Tuning a minibinder against dihydrofolate reductase

The target is a Bacteroidales dihydrofolate reductase: MKISIIVAMAENGAIGFRNQLLYHIPEDLKRFKALTIGHTVVMGRNTYLSLPNGALPQRRNIVLSRTIKNITGCDVYVSLEEALHSCSEGEEVFIIGGEKVYRQAIPMVQRIYLTLIKRAPLQADAFFPKISIQQWDMSIKEERDGYSFIQYDRK

The starting design is a 68-residue minibinder: NELTEEEKDHQELAEAIRQAAERQAKKIKAANPKDHPALTRKQEARFDGFSPEDQEIGRKAFAFYLNQ

Modelled complex:
């Protein structure tokens, strides 16, 4: 089993405000879909609530919650550990947010698919942990106008 | 006394539900400036596993933001 993070963040680490992505980037949405289709995604309940149409199609959706029993189109677990235990050894599992889930997942993740947005937001209340170059190799960087797609692999 | 971890979690959930309802209402109003259709079955089904209390929070918030 390979555990990856996929995240879009500003240069200051900001990932969200009031349970919403900070920026709408159509190419990033297409990239997210291309990477995750046919795979498992894991999210916190607030990230699930931020999805405009509920569960993401053509993917196994896992939502972490201690209080919600069932969500249509999703598997619900009380913890990240239990969720990952339900996954197959040969699959890639994508952690898609929010801040609390990213913090829990970082110690066990082999790859970070990062969209780095080169515009600081006016407001943010959710942040991604600092990515240390001592722990992570940048294996891919694709420049765009105003953002970059970056792939980090754990050393 | 301070809120328990369970009470804090429920407050965070209720706020997330209200924010989701606000976003949905704003999107519906922008797409339908003269008509305000109710949530579709598909949109409502996303809450089927939530408590009746939390589902009611969502419905009340949606109605509130739709009428602003």
């Amino acid at each position: 089993m390979k555990i990856s993070i996929i995240v879009a963040m500003a240069e200051n680490g900001a990932i969200g405000f009031r349970n919403q992505l900070l920026y709408h980037i159509p190419e990033d949405l297409k990239r997210f879909k291309a990477l995750t289709i046919g795979h498992t995604v894991v999210m916190g309940r607030n990230t699930y609530l931020s999805l405009p149409n509920g569960a993401l199609p053509q993917r196994r959706n896992i939502v972490l919650s201690r209080t919600i029993k069932n969500i249509t189109g999703c598997d619900v677990y009380v913890s990240l550990e239990e969720a990952l235990h339900s996954c197959s050894e040969g699959e890639e599992v994508f952690i898609i947010g929010g801040e609390k889930v990213y913090r829990q997942a970082i110690p066990m993740v082999q790859r970070i698919y990062l969209t780095l947005i080169k515009r600081a937001p006016l407001q943010a209340d959710a942040f991604f942990p600092k990515i240390s170059i001592q722990q992570w190799d940048m294996s891919i960087k694709e420049e765009r106008d105003g953002y970059s797609f970056i792939q980090y692999d754990r050393k | 006394n301070e809120l328990t971890e369970e009470e804090k979690d429920h407050q965070e959930l209720a706020e997330a539900i209200r924010q989701a309802a606000e976003r949905q209402a704003k999107k519906i109003k922008a797409a339908n400036p003269k008509d305000h259709p109710a949530l579709t079955r598909k949109q409502e089904a996303r809450f089927d596993g939530f408590s009746p209390e939390d589902q009611e929070i969502g419905r009340k918030a949606f109605a509130f933001y739709l009428n602003q």

The site on the target combines helical residues (R45, N46, Y48 to S50, K100) with loops (R18 to Q20, L51 to G54, T67 to N70). The binder meets it with its first helix, its second helix and the loop that follows. Every structure and binding outcome here is computed, with nothing measured.

Changes always refer to the binder, and each mutant is built on and compared with the current lead, the best design so far.

Problem: Does R23D+K27Y+F50M improve or worsen predicted binding?

Solution: It worsens predicted binding, and the mutant has no reliable pose. In the starting design, R23 hydrogen bonds to the backbone of target R18, K27 grazes target P52, and the loop residue F50 rests on target Y48, L49 and I68. Losing the hydrogen bond or the aromatic ring could matter, but the effects can't be separated.

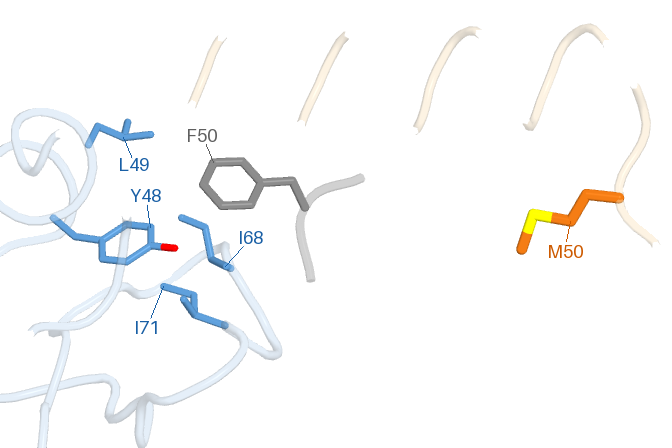
F50M overlaid on the earlier pose near target Y48, L49 and I68, with the old side chain gray, the new one orange and target residues blue. Each close-up shows one of several predicted models, with close polar atoms joined by dashes; the text follows the consensus of the predictions, so the two can differ.

Problem: Is L13F expected to improve, impair or maintain binding?

Solution: It is predicted to improve binding by a wide margin. On the first helix, L13 packs against target R45 and I68, and phenylalanine keeps both while adding target L49. The larger ring probably fills this greasy patch better. Binder G49 also shifts its backbone hydrogen bond from target N70 to K69. This mutant becomes the current lead.

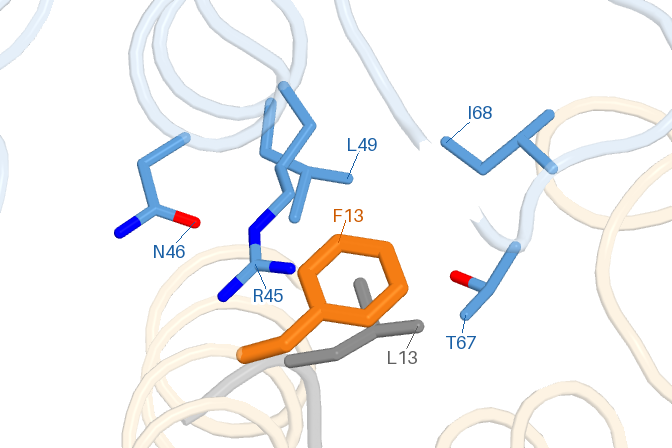
L13F among target R45, L49 and I68.

Problem: Does Q43Y+S51L favour or disfavour predicted binding?

Solution: It strongly favours predicted binding. Position 43, on the second helix, makes no lasting target contact before or after. In the binder's loop, S51 only brushes target T67, whereas leucine packs against it. That added nonpolar contact is a plausible explanation, though neither change is tested alone. Both carry forward.

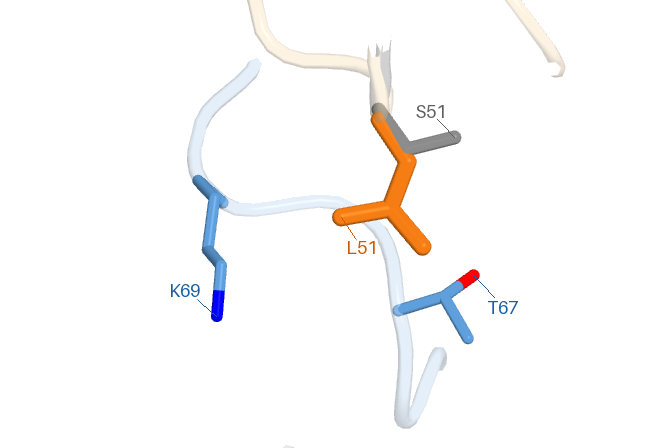
S51L beside target T67 and K69.

Problem: Can you tell whether A20V improves or worsens predicted binding?

Solution: Predicted binding gets much worse. Alanine and valine both contact target L49 from the first helix, and binder K42 even gains a hydrogen bond to target N53, so the contacts don't explain the drop. Perhaps a branched side chain is too bulky here.

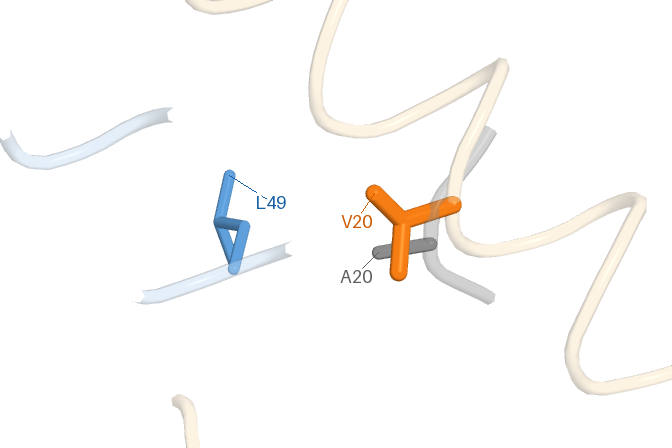
A20V next to target L49.

Problem: Would you expect Q19K+R23Y to improve, impair or maintain binding?

Solution: It is expected to impair binding. Binder Q19 packs on target R18 and hydrogen bonds to target N19, while lysine makes only glancing contacts and brings a positive charge near that arginine. Tyrosine at 23 gives up the hold on target R18 and Q20 to lean on P52. The lost hydrogen bonds may outweigh a new one from binder Q24 to the target's P52 backbone.

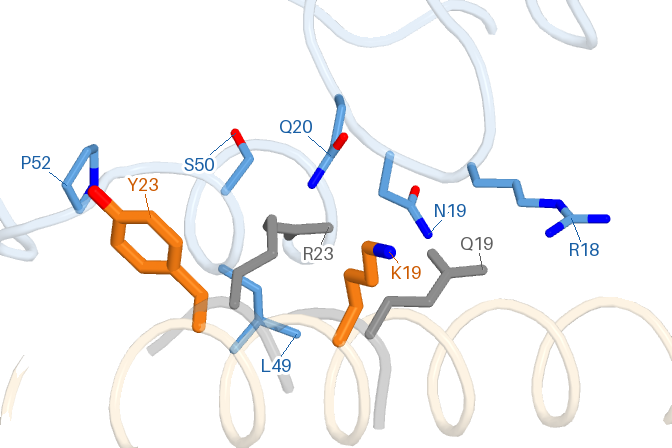
Q19K+R23Y with target R18, N19, Q20 and P52.

Problem: Is Q19E+R46K favourable or unfavourable for predicted binding?

Solution: It is predicted to be very unfavourable, with no trustworthy pose. Besides replacing Q19, it removes R46, which reaches from the second helix to pack on target Y48 and hydrogen bond to the backbone of target L51. Lysine keeps the charge but lacks arginine's flat, multi-donor tip, which may matter, although Q19E could also be responsible.

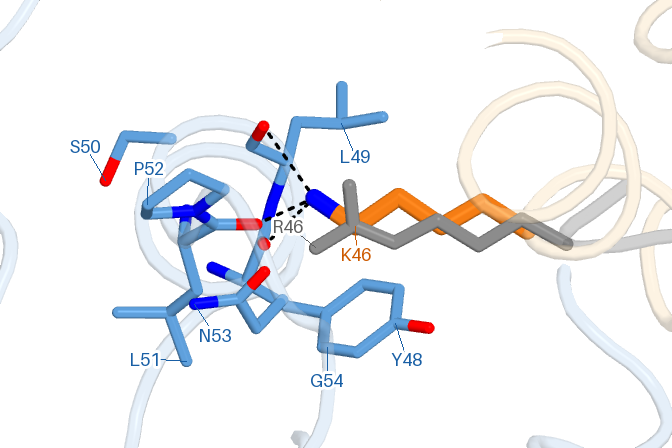
R46K near target Y48, L51 and P52.

Problem: Does A16V+Q19I+A20V improve or worsen predicted binding?

Solution: It worsens predicted binding markedly. On the first helix, V16 extends alanine's contact with target N46 to N19 and L49. I19 stays on target R18 but cannot hydrogen bond, V20 stays on target L49, and F13 loses target I68. A20V is the natural suspect, since it does badly alone.

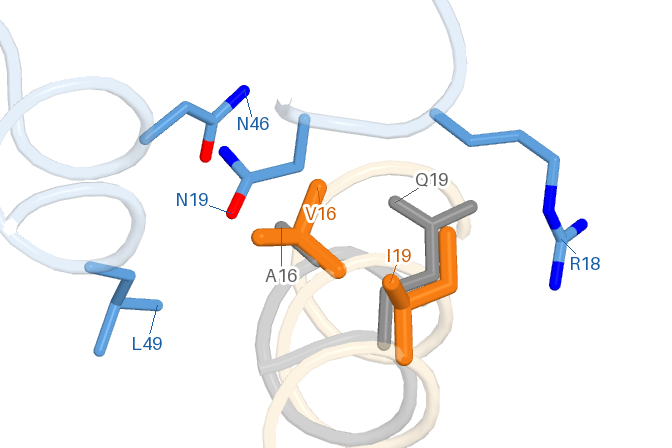
A16V+Q19I facing target R18, N19, N46 and L49.

Problem: What would you predict for I17V: improved, impaired or maintained binding?

Solution: Predicted binding is impaired, and severely. I17, on the first helix, hardly reaches target L49, and valine actually packs against it. However, binder A20 loses its own contact with that leucine, and binder D9 loses a salt bridge to target K100. Trimming this side chain may let the helix settle differently.

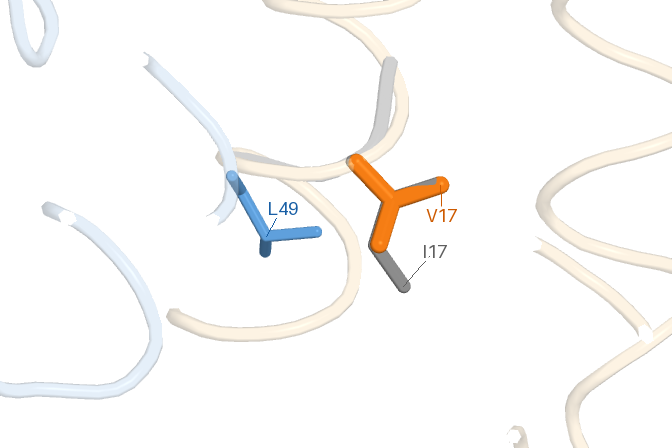
I17V beside target L49.

Problem: Does F13W favour or disfavour predicted binding?

Solution: It heavily disfavours predicted binding. Tryptophan keeps phenylalanine's contacts with target R45, L49 and I68 and adds a hydrogen bond to target T67. Around it, though, D9 loses target K100, A16 loses target N46, and F50 loses target L49. Phenylalanine seems to fit this space, with leucine too small and tryptophan large enough to disturb its neighbours.

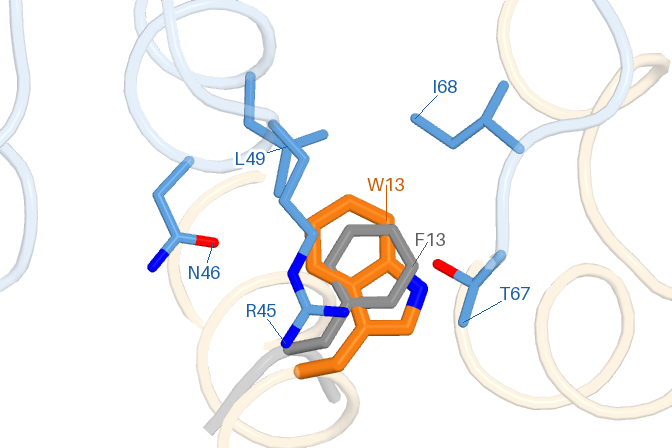
F13W among target R45, L49, T67 and I68.

Problem: Can you tell whether T4S+D9E+R23E improves or worsens predicted binding?

Solution: It worsens predicted binding considerably. Position 4 has no steady target contact either way. D9, early in the first helix, forms salt bridges with target R45 and K100, and the longer glutamate trades both for one with target R66. E23 still touches target Q20 but cannot donate arginine's hydrogen bond to the R18 backbone. Either loss could contribute.

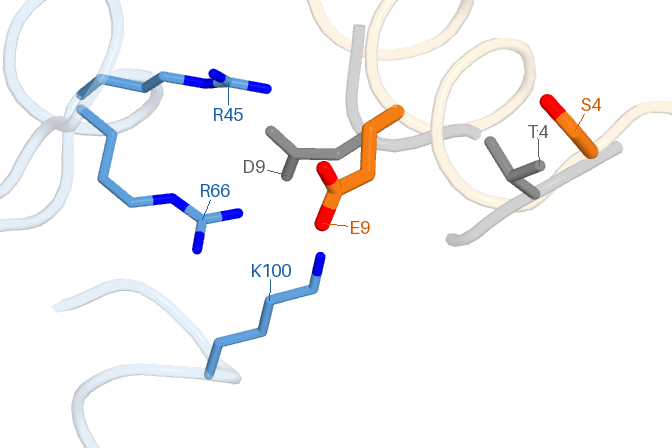
T4S+D9E, with target R45, R66 and K100 drawn.

Problem: Is A20L expected to improve, impair or maintain binding?

Solution: It is expected to impair binding substantially. Although larger than alanine, leucine makes less contact with target L49. Binder A16 loses target N46, and binder R23 moves its hydrogen bond from the target's R18 backbone to that of L49. Together with A20V, this suggests that only a small residue lets the helix sit snugly.

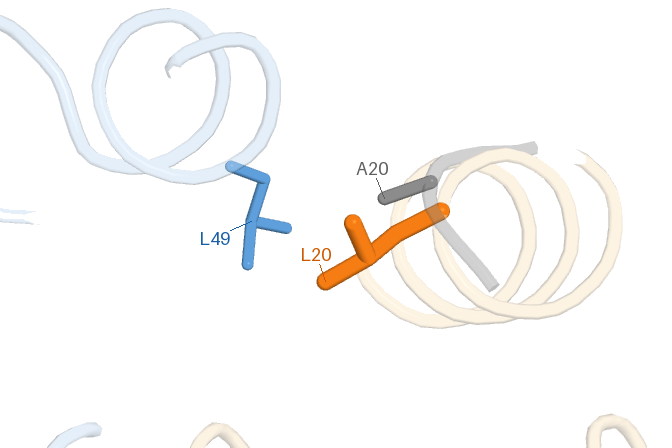
A20L next to target L49.

Problem: Does I17M+F50M work for or against predicted binding?

Solution: Strongly against, in the prediction, and no dependable pose emerges. The current lead has I17 at the edge of target L49 and F50 against target L49 and I68. Flexible methionines may define this hydrophobic surface less well, but neither can be blamed individually.

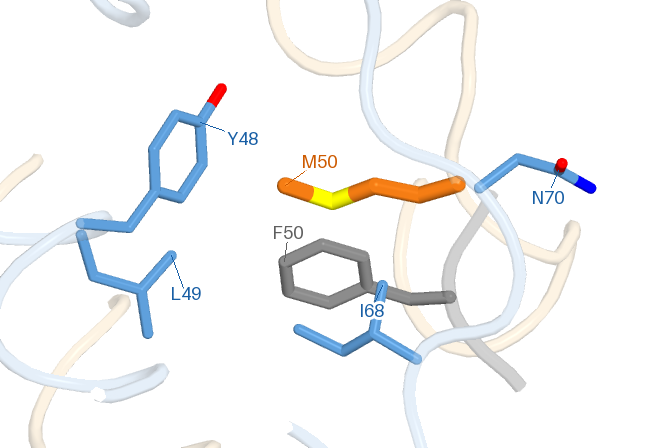
F50M near target Y48, L49 and I68.

Problem: Does D9M+R46I improve or worsen predicted binding?

Solution: It is predicted to worsen binding greatly, leaving the pose uncertain. Methionine cannot replace D9's salt bridges to target R45 and K100, and isoleucine cannot supply R46's side-chain hydrogen bonding to the target backbone. Both helices probably lose a polar anchor.

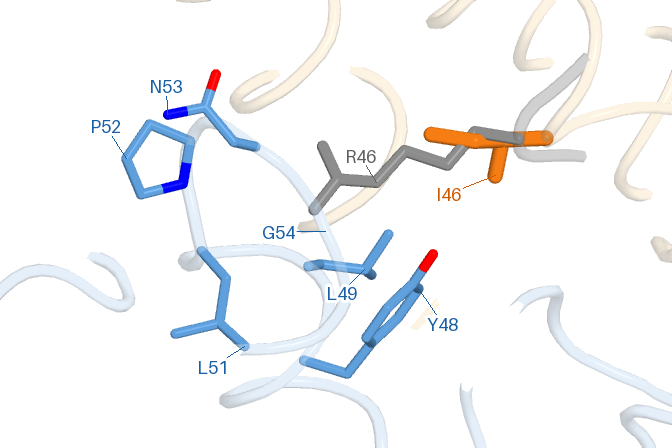
R46I overlaid on the earlier pose near target Y48, L51 and P52.

Problem: Would you expect I17W+F50M to improve, impair or maintain binding?

Solution: It impairs modelled binding badly, again without a convincing pose. Tryptophan adds bulk where I17 skims target L49, and methionine removes the ring lying on target L49 and I68. Every mutant containing F50M fares poorly, though it always has company.

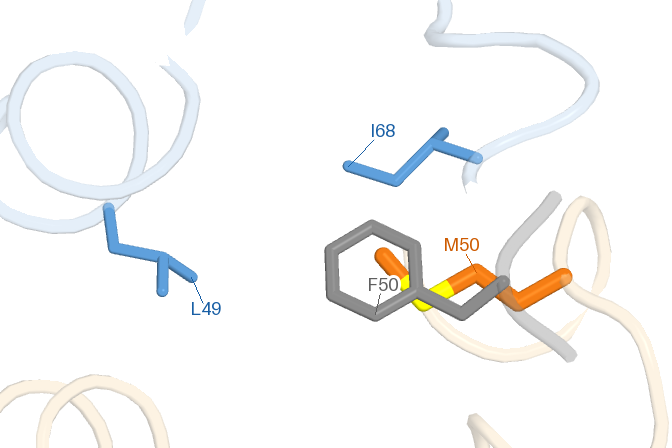
F50M overlaid on the earlier pose beside target L49 and I68.

Problem: Does A16V+Q19I+Q24F favour or disfavour predicted binding?

Solution: It favours predicted binding. V16 adds target L49 to alanine's contact with N46, and I19 keeps packing on target R18 despite losing the hydrogen bond to N19. Further along the helix, F24 grazes target L49 where glutamine grazed P52. Binder E12 and K42 gain hydrogen bonds to target N46 and N53, respectively, and binder R46 gains contact with target G54.

The earlier mutant with A16V+Q19I had A20V in place of Q24F, so keeping alanine, adding phenylalanine, or both could explain the reversal. All three changes join the current lead.

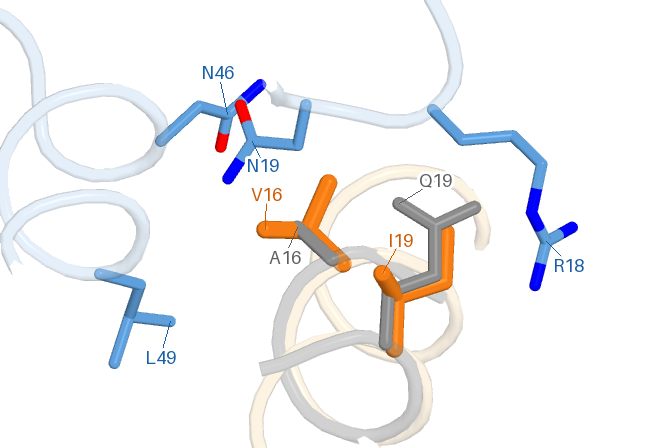
A16V+Q19I with target R18, N19, N46 and L49.

Problem: Can you tell whether E12Y improves or worsens predicted binding?

Solution: It worsens predicted binding. From the first helix, E12 forms a salt bridge with target K100 and a hydrogen bond with target N46. Tyrosine loses both and only brushes N46. A carboxylate appears to suit this polar spot better than a neutral ring.

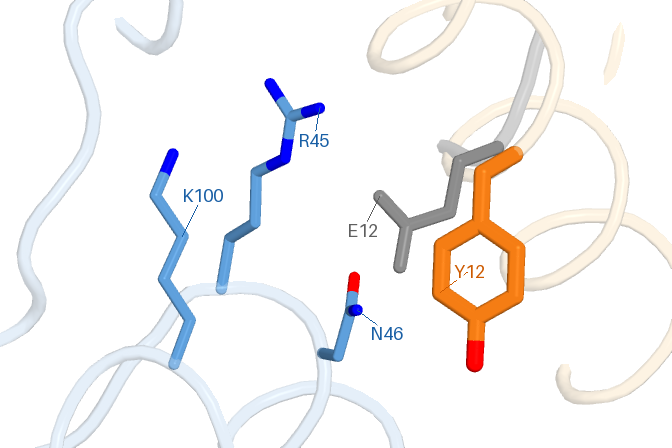
E12Y near target R45, N46 and K100.

Problem: Is E12H+I17Y+F24D expected to improve, impair or maintain binding?

Solution: It is expected to impair binding sharply, and no reliable pose is found. Histidine removes the negative charge facing target K100, while tyrosine and aspartate put polar groups at two positions bordering target L49. Any of these could be costly.

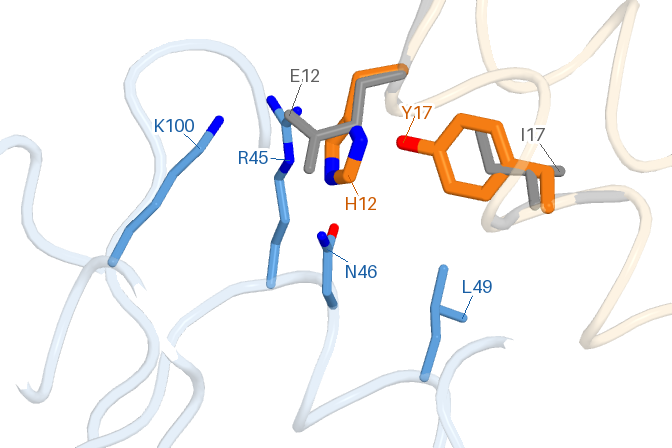
E12H+I17Y overlaid on the earlier pose near target N46, L49 and K100.

Problem: Is A20E+R23A+R46S favourable or unfavourable for predicted binding?

Solution: It is computed to be highly unfavourable, with the pose unresolved. Glutamate puts a charge where A20 meets target L49. Alanine removes R23's contact with target Q20 and its hydrogen bond to the L49 backbone. Serine is probably too short to reproduce R46's hydrogen bonds to the backbone of target Y48, L51 and P52.

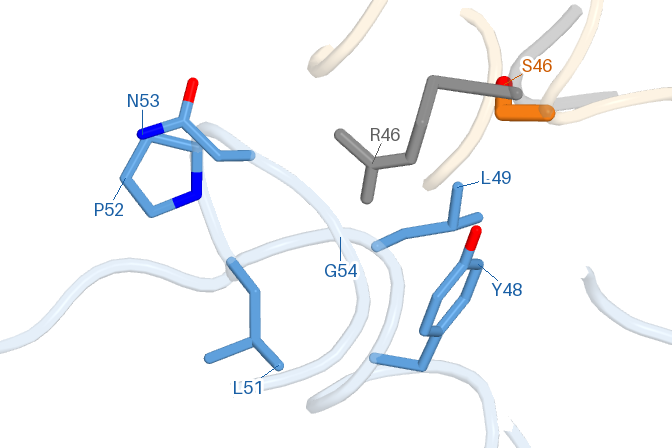
R46S overlaid on the earlier pose near target Y48, L51, P52 and G54.

The best design overall carries L13F+A16V+Q19I+Q24F+Q43Y+S51L. It has a confidently modelled interface and is predicted to bind far better than the start.

Its sequence is: NELTEEEKDHQEFAEVIRIAAERFAKKIKAANPKDHPALTRKYEARFDGFLPEDQEIGRKAFAFYLNQ

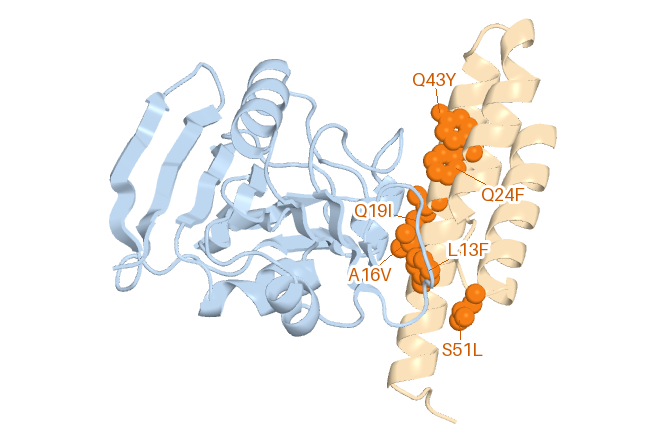
The whole final complex, with the target pale blue, the binder pale orange and the side chains that differ from the start as orange spheres.

The predictions favour a closely fitted hydrophobic cluster around target L49, supplied by binder F13, V16, A20 and F50. Single changes give the clearest guidance: phenylalanine beats leucine and tryptophan at 13, alanine beats valine and leucine at 20, and isoleucine beats valine at 17 despite making little direct contact. Binder I19 on target R18 and binder L51 on target T67 extend the packing, though their support, like that for V16 and F50, comes from combined changes.

Around this cluster, the predictions favour acids facing the target's positive residues, with D9 at target R45 and E12 at target K100. They also favour arginines at binder positions 23 and 46 to hydrogen bond with the target's backbone, although neither is changed alone. The things to avoid are extra bulk at 20, an oversized ring at 13, and swaps that strip these charged anchors. A new contact is not enough by itself, since several mutants gain one while losing others and are predicted to bind worse.